# Side-chain edits in a minibinder against MazF

The target was the mRNA interferase MazF from Moorellales.

Target sequence: MAIEAVAAGDILLIALPVHDPKGHEQEGVRPAVVVGVPQGPVRYPVVIVVPLTTRSGPWAKQNPILYQPLPPGAGGIPQASIVLIDQVRAVDVRRIKAYLGSLEEKTFEPIRSSLLKLFQKKLFYDQG

Starting binder sequence: SEEEERAIVEEGKRLAFDYYGKEPKAVKLDPANREVELTYESGTSVSIRVIGEPQIEALMESNR

The two are predicted to dock like this:
């Protein structure tokens, strides 16, 4: 990966910050999917990422829009993982520690779709 | 250099351990790509392209 070539769909190892107070945000070195690279003149060099987890449970099946499975080998990951759409965040590029690979478009598209749904301005009671 | 290559390997091993939590059985380096391939007892392989300070500096400059 050339540095200027960080692109949506890349799987990176990111050093996520430790939080105080502690909550449920992902922390530490984690794989994450790049979902956005701000374009044009920017104030600071950040990328928008969604972390992965290898933990599973009924919560993933209960909300498959927010919690999407990735099989082993997708984007270079060694084991089955879940994309945590609700953990989307900006990280400074100096938190990038490594590149693992990139998702194919057919695998990335559902992630993009879920983010668009997450960002919709709708009433809480709207199912559509 | 051998010193630089050793540093890449050690960083790749450290990152893989932090993320995957397993000791590798074998480690190979592709120095041209800064890529460390770790193979485990299961037969699983992980390839990690280590991003260092020069690569980060290039990202910071491209956004200026």
């Amino acid at each position: 990966m050339a540095i200027e070539a960080v692109a949506a769909g890349d799987i990176l190892l990111i050093a996520l910050p430790v939080h105080d107070p502690k909550g449920h945000e992902q922390e530490g070195v984690r794989p994450a999917v790049v979902v956005g690279v701000p374009q044009g003149p920017v104030r600071y060099p950040v990328v928008i990422v969604v972390p992965l987890t290898t933990r599973s449970g009924p919560w993933a099946k209960q909300n498959p829009i927010l919690y999407q499975p990735l099989p082993p080998g997708a984007g270079g990951i060694p084991q089955a993982s879940i994309v945590l759409i609700d953990q989307v965040r900006a990280v400074d590029v100096r938190r990038i520690k490594a590149y693992l690979g990139s998702l194919e478009e057919k695998t990335f598209e559902p992630i993009r779709s879920s983010l668009l749904k997450l960002f919709q301005k709708k009433l809480f009671y709207d199912q559509g | 250099s051998e010193e630089e290559e050793r540093a890449i390997v050690e960083e790749g091993k450290r990152l893989a351990f932090d993320y995957y939590g397993k000791e590798p059985k074998a480690v190979k380096l592709d120095p041209a790509n800064r890529e460390v391939e770790l193979t485990y007892e299961s037969g699983t392989s992980v390839s990690i392209r280590v991003i260092g300070e020069p690569q980060i500096e290039a990202l910071m400059e491209s956004n200026r």

Every structure and every effect on binding described here came from computation, and none from experiment.

1. The first design carried D18E+N63L. In the starting binder, D18 on helix 1 touched target V29, and N63 on helix 2 touched target P45. Compared with the start, the pair produced tighter predicted binding and became the current lead. Both residues kept their partners. Leucine probably suited the nonpolar proline ring better than an amide did, though the edits were not tested separately.

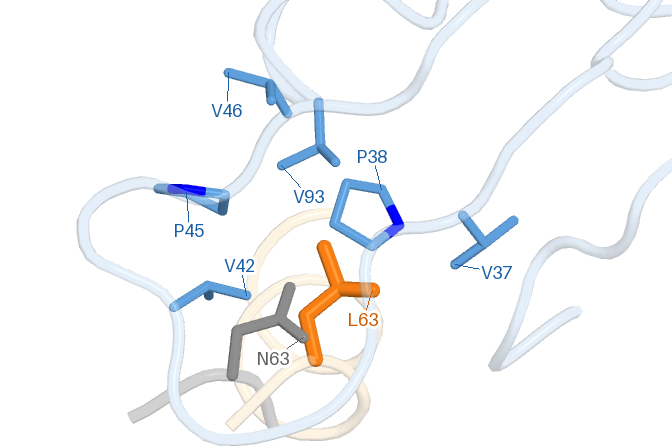
N63L near target V37, V42, P45 and V93, with the old side chain gray, the new one orange and target residues blue. The close-ups each come from a single predicted structure, whose polar contacts are dashed; the text follows the consensus of the predictions, so the two can differ.

2. Next came I48M+I51F+L63Y. Binder I48 on strand 3 had rested on target L100, loop residue I51 on target I3, I96, K97 and A98, and L63 on target P45. With these edits, the binder was predicted to bind more tightly, and it became the current lead. M48 lay against target L13 and A98, while F51 lost target I3 but kept the other contacts, including a backbone hydrogen bond to target K97. Y63 spread over target V37, V42, P45 and V93 and hydrogen-bonded to the backbone of target V46. Binder R49, Q55 and A58 also gained contact with target E4. Fuller coverage of nonpolar surface may explain the shared gain.

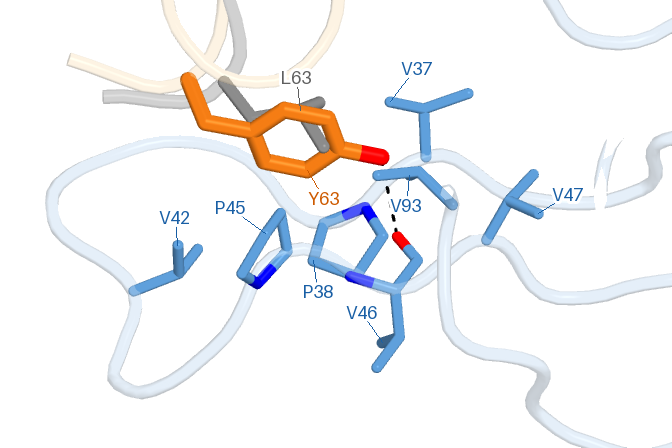
L63Y with target V37, V42, P45, V46 and V93.

3. F51Y+Q55E altered the binder ring lying on target I96, K97 and A98, and a helix 2 glutamine touching target E4. Modelled binding dropped, and the edits were set aside. Y51 kept the ring's contacts and added target I3. E55 moved from target E4 to I3, and binder R49 lost its salt bridge to E4. Repulsion between the two glutamates was a plausible contributor.

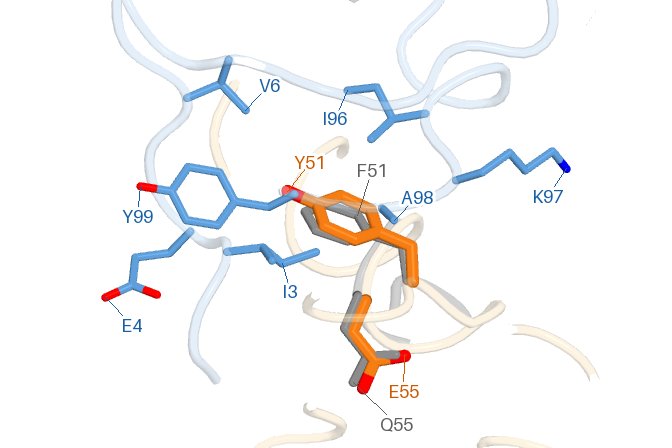
F51Y+Q55E with target I3, E4, I96, K97 and A98.

4. E18V+R49V+Q55N changed residues touching target V29, Y99 and E4, respectively. Binder R49, on strand 3, also made the E4 salt bridge and a backbone hydrogen bond to target Y99. Computationally, this design bound far less favorably than the current lead. It could not be placed reliably on the target, so contacts could not explain the loss. Valine cannot form a salt bridge, but any of the edits might have mattered.

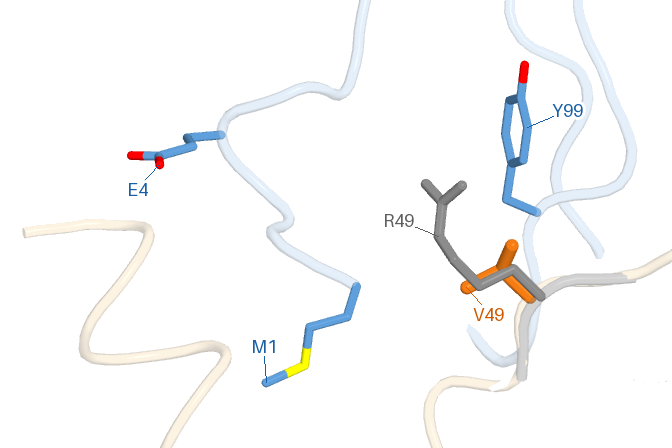
R49V with target M1, E4 and Y99.

5. Q55E+I56K put charges on helix 2, where Q55 had touched target E4 and I56 had leaned on target R94 and I96. Against the current lead, the pair produced much looser predicted binding. E55 only grazed target I3, and several contacts with target E4 disappeared. K56 hydrogen-bonded to the backbone of target R94 but sat near the positive target K97. Placing each new charge in a region of like charge probably outweighed that bond.

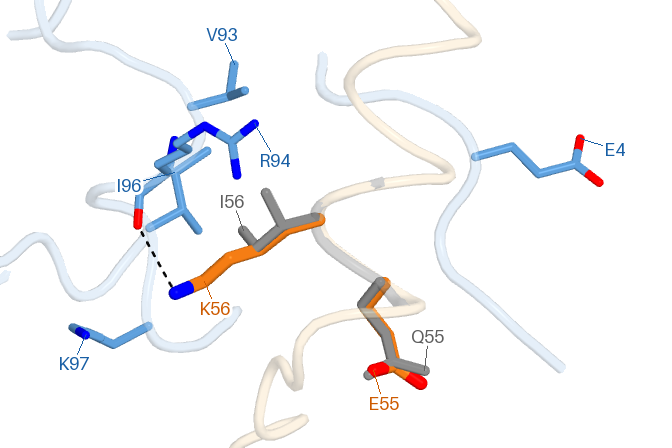
Q55E+I56K with target E4, R94, I96 and K97.

6. Q55Y+S62H introduced rings where binder Q55 had touched target E4 and S62, also on helix 2, had just brushed it. With this pair, the binder appeared in the model to bind far less tightly. Y55 hydrogen-bonded to the backbone of target E4 and H62 met target I3, but binder A58 and L59 lost contact with E4. The larger side chains may have disturbed the fit of the target's N-terminal segment against the helix.

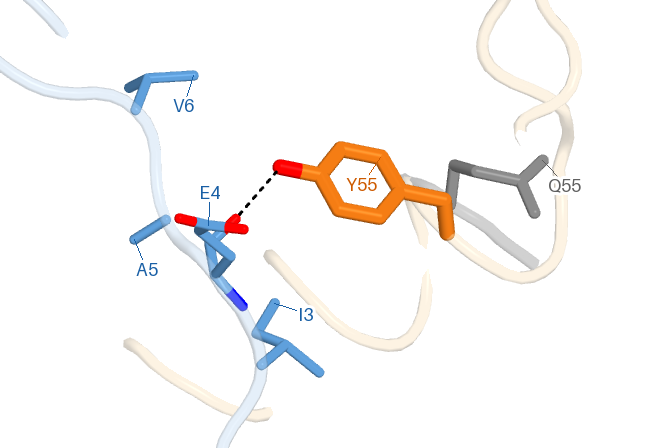
Q55Y with target I3, E4, A5 and V6.

7. S47L replaced a strand 3 serine that only skimmed target Y99 and L100. Predicted binding held steady, and the current lead was retained. Leucine made the same marginal contacts, suggesting that little of its added nonpolar surface was buried against the target.

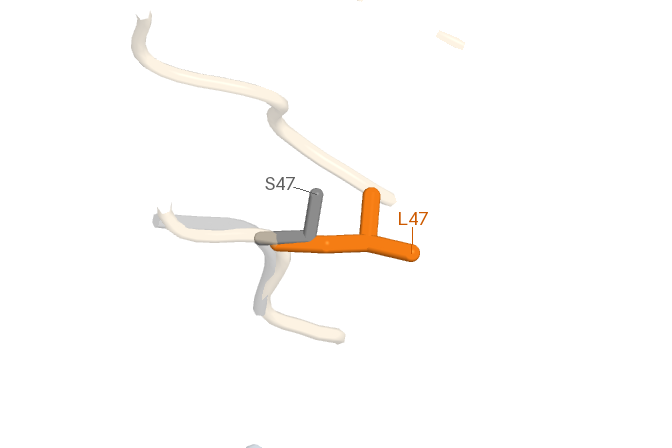
S47L, with no target residue near enough to draw.

8. F51N+M60W changed the binder ring on target I96, K97 and A98, and a helix 2 methionine on target P45 and V93. In the computation, this design compared very unfavorably with the current lead. No dependable binding arrangement emerged. Lost nonpolar contact at position 51 and crowding at position 60 were both possible, but neither could be confirmed.

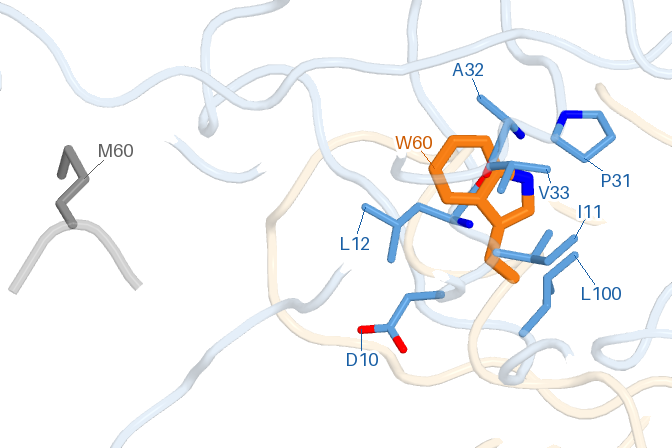
M60W, with the variant laid onto the earlier design's pose, near target D10, I11, L12, P31, V33 and L100.

9. E18A shortened the helix 1 glutamate that touched target V29. It produced predicted binding about equivalent to that of the current lead and was not adopted. Alanine still reached V29, so this contact seemed to need neither a charge nor a long side chain.

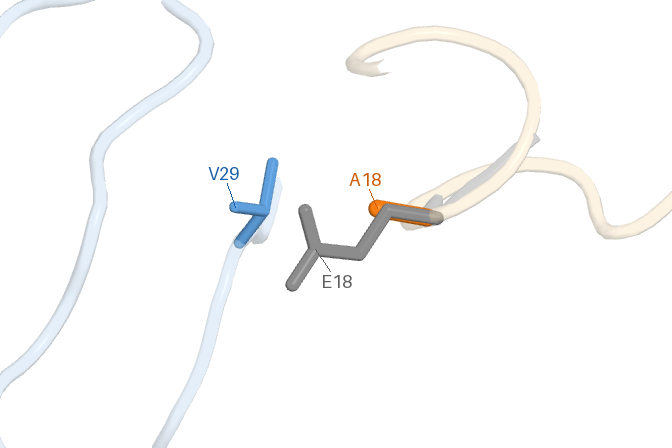
E18A with target V29.

10. V46F enlarged a valine on the binder's strand 3 that rested on target P78. With V46F, the binder was expected to bind more tightly, and it became the current lead. F46 kept P78 and also reached target L100, which binder Y19 ceased to touch. Because the edit stood alone, the gain could be assigned to it, probably because the ring bridged two nonpolar residues that valine was too short to span.

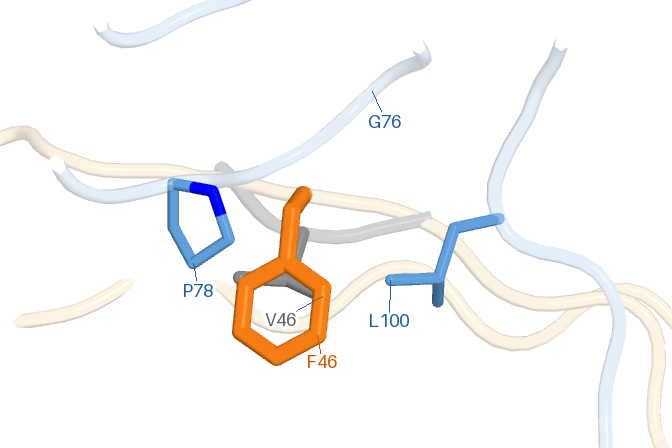
V46F with target G76, P78 and L100.

11. F46W+F51Y+Y63L changed three binder rings. F46 had touched target P78 and L100, F51 target I96 to A98, and Y63 the patch around target P45. Binding stayed about level in the model, so the current lead stood. W46 kept both partners and Y51 added a hydrogen bond to target E4. L63 retained only target P45, and binder T44 lost target P78. Gains and losses may have cancelled, so the individual edits were not necessarily neutral.

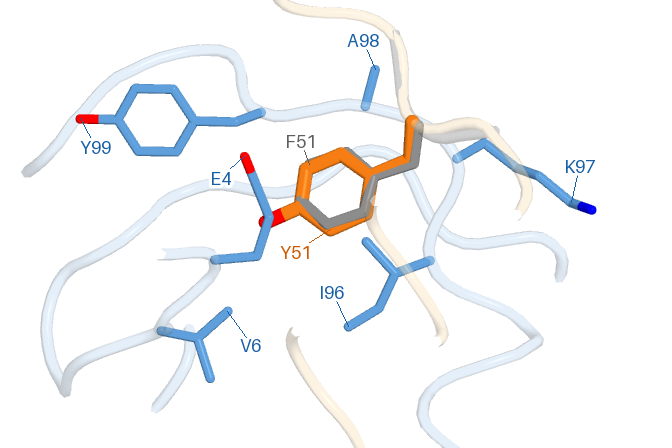
F51Y with target E4, I96, K97 and A98.

12. L15W+M60F placed aromatics where helix 1 residue L15 had touched target V29 and K97, and M60 had touched target P45 and V93. Computationally, the design bound less favorably than the current lead. Both rings kept those partners, and F60 added target R94. Elsewhere, target L100 passed from binder F46 to M48, binder A58 lost target E4, and Y63 lost target V37. The added bulk may have unsettled the wider fit.

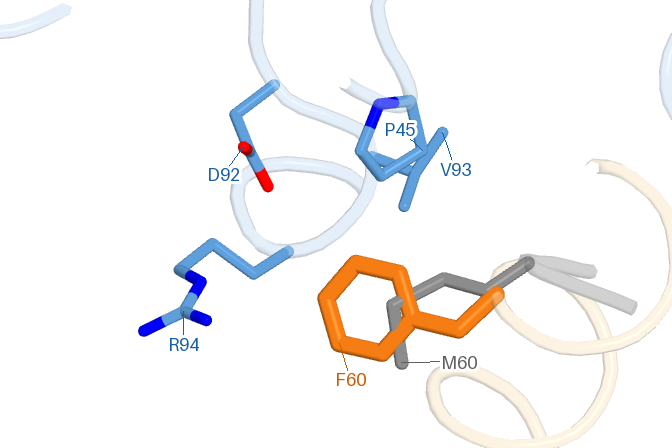
M60F with target P45, D92, V93 and R94.

13. L15D put an acid in place of the same leucine between target V29 and K97. Relative to the current lead, it produced looser predicted binding. D15 touched only K97, which also formed a salt bridge with binder E11. Again, target L100 passed from binder F46 to M48, and Y63 lost target V37. The new charge pair apparently could not make up for the lost nonpolar packing.

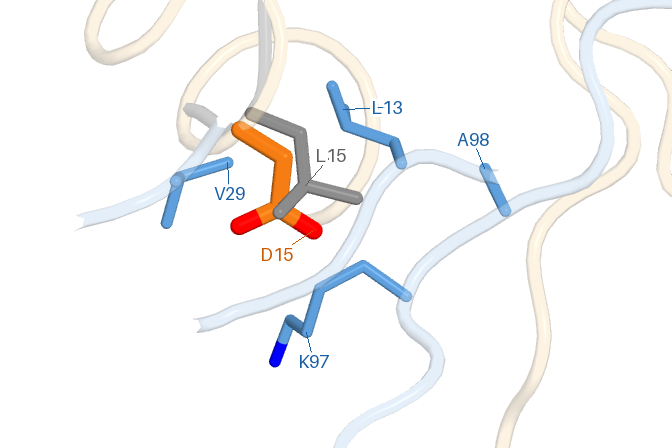
L15D with target L13, V29, K97 and A98.

14. G12A added a methyl group at a helix 1 position with no lasting target contact. With this edit, the modelled binder appeared to bind about as tightly, and the current lead was kept. A12 made no lasting contact either. Alanine generally favors helices more than glycine does, but no benefit showed at the interface.

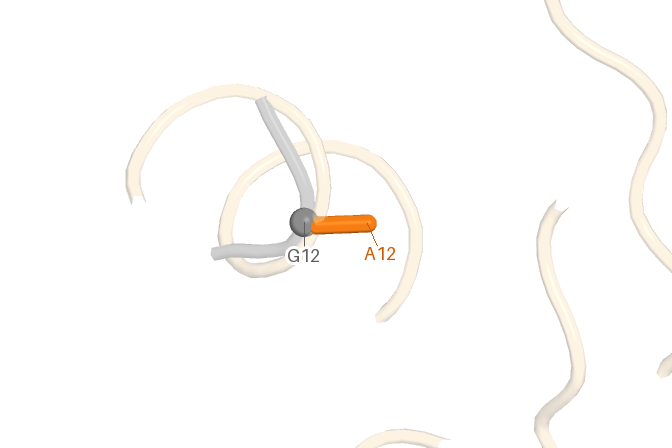
G12A, with no target residue near enough to draw.

15. Y20F+I56Y+A58G involved both helices. Binder Y20 had touched target P78 and Q79, I56 target R94 and I96, and A58 target E4. Predicted binding fell sharply. The binder shifted on the target: F20 kept its partners, Y56 moved to target P45, and G58 made no stable contact. Binder L59 lost target A5 and V6, while Y63 reached target A5 and D10. A bulky ring and a flexible glycine may have displaced helix 2, although a cost from Y20F could not be excluded.

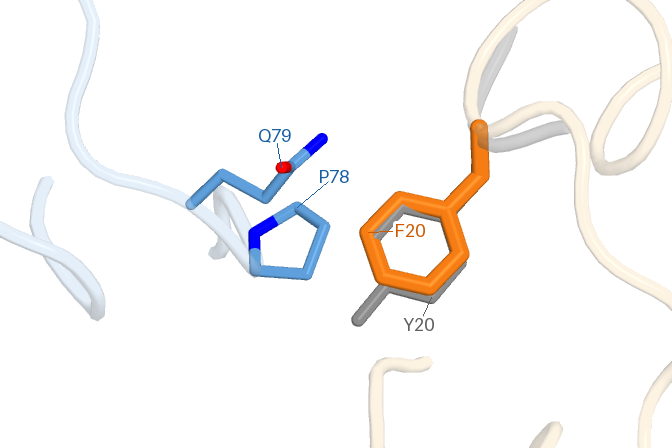
Y20F with target P78 and Q79.

16. E18W+Q55K+Y63N followed. In the current lead, E18 touched target V29, Q55 no longer had a consistent partner, and Y63 covered target V37, V42, P45 and V93. The computed binding compared very unfavorably with that lead. W18 stayed on V29 and K55 met target I3, but N63 merely brushed target G40 and V42 and lacked the backbone hydrogen bond. Binder T44, A58 and L59 also lost contacts. Uncovering the nonpolar patch was a likely cost, though the other edits may have contributed.

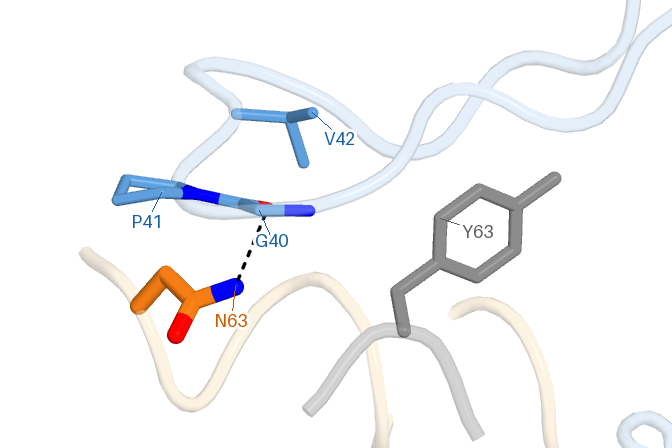
Y63N, with the old binder laid onto the new pose, near target G40, P41 and V42.

17. S47I placed a branched side chain on strand 3, where serine lay at the fringe of target Y99 and L100. It produced essentially the same predicted binding as the current lead and was not kept. Like leucine before it, isoleucine scarcely reached those residues, suggesting that this position was poorly placed to add contact.

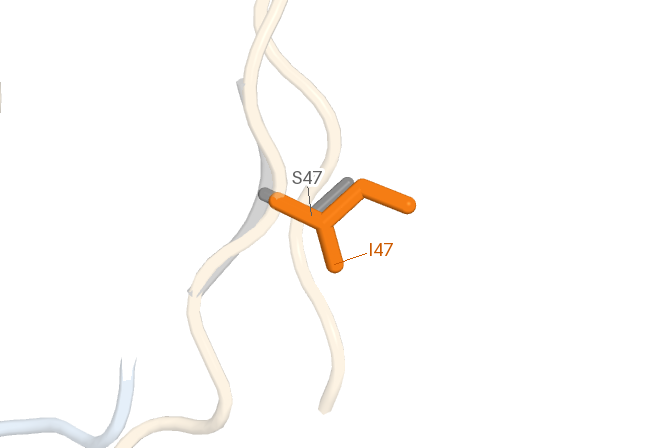
S47I, with no target residue near enough to draw.

The best overall was design 10, which carried D18E+V46F+I48M+I51F+N63Y relative to the start. Its predicted binding was far better than the starting binder's, and its interface was modelled with confidence.

Final binder sequence: SEEEERAIVEEGKRLAFEYYGKEPKAVKLDPANREVELTYESGTSFSMRVFGEPQIEALMESYR

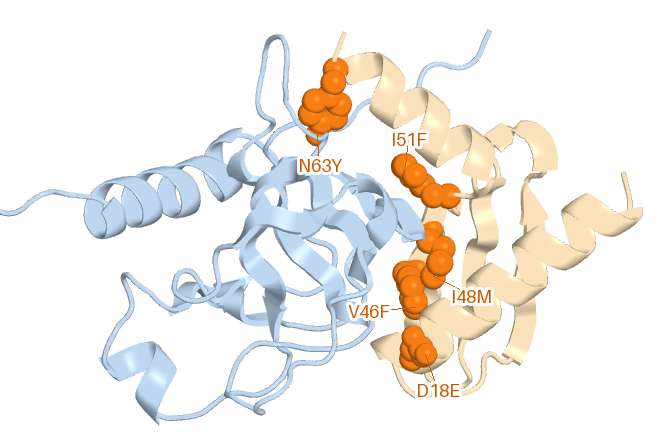
The final complex, with the target pale blue, the binder pale orange and side chains that differ from the start as orange spheres.

For this target, the predictions favored broad nonpolar contact around backbone hydrogen bonds from binder R49 and F51 to target Y99 and K97. The clearest preference was for phenylalanine over valine at binder position 46, spanning target P78 and L100. Methionine at 48, phenylalanine at 51 and tyrosine at 63 were favored as a group, with the tyrosine covering the valines around target P45. Binder L15 supplied nonpolar contact with target V29 and K97, and the rings of Y19 and Y20 joined T44 around target P78. On helix 2, the nonpolar I56, A58, L59 and M60 together met target E4 to V6, P45, V93, R94 and I96.

Single edits at binder positions 12, 18 and 47 made little predicted difference, whereas aspartate at 15 was disfavored. Combined edits, which gave less certain evidence, argued against charges at 55 or 56 near like charges on the target, bulky rings at 15, 55, 56 or 60, small polar residues at 51 or 63, and removal of R49. A new hydrogen bond or salt bridge did not improve predicted binding in designs that gave up established packing at several sites.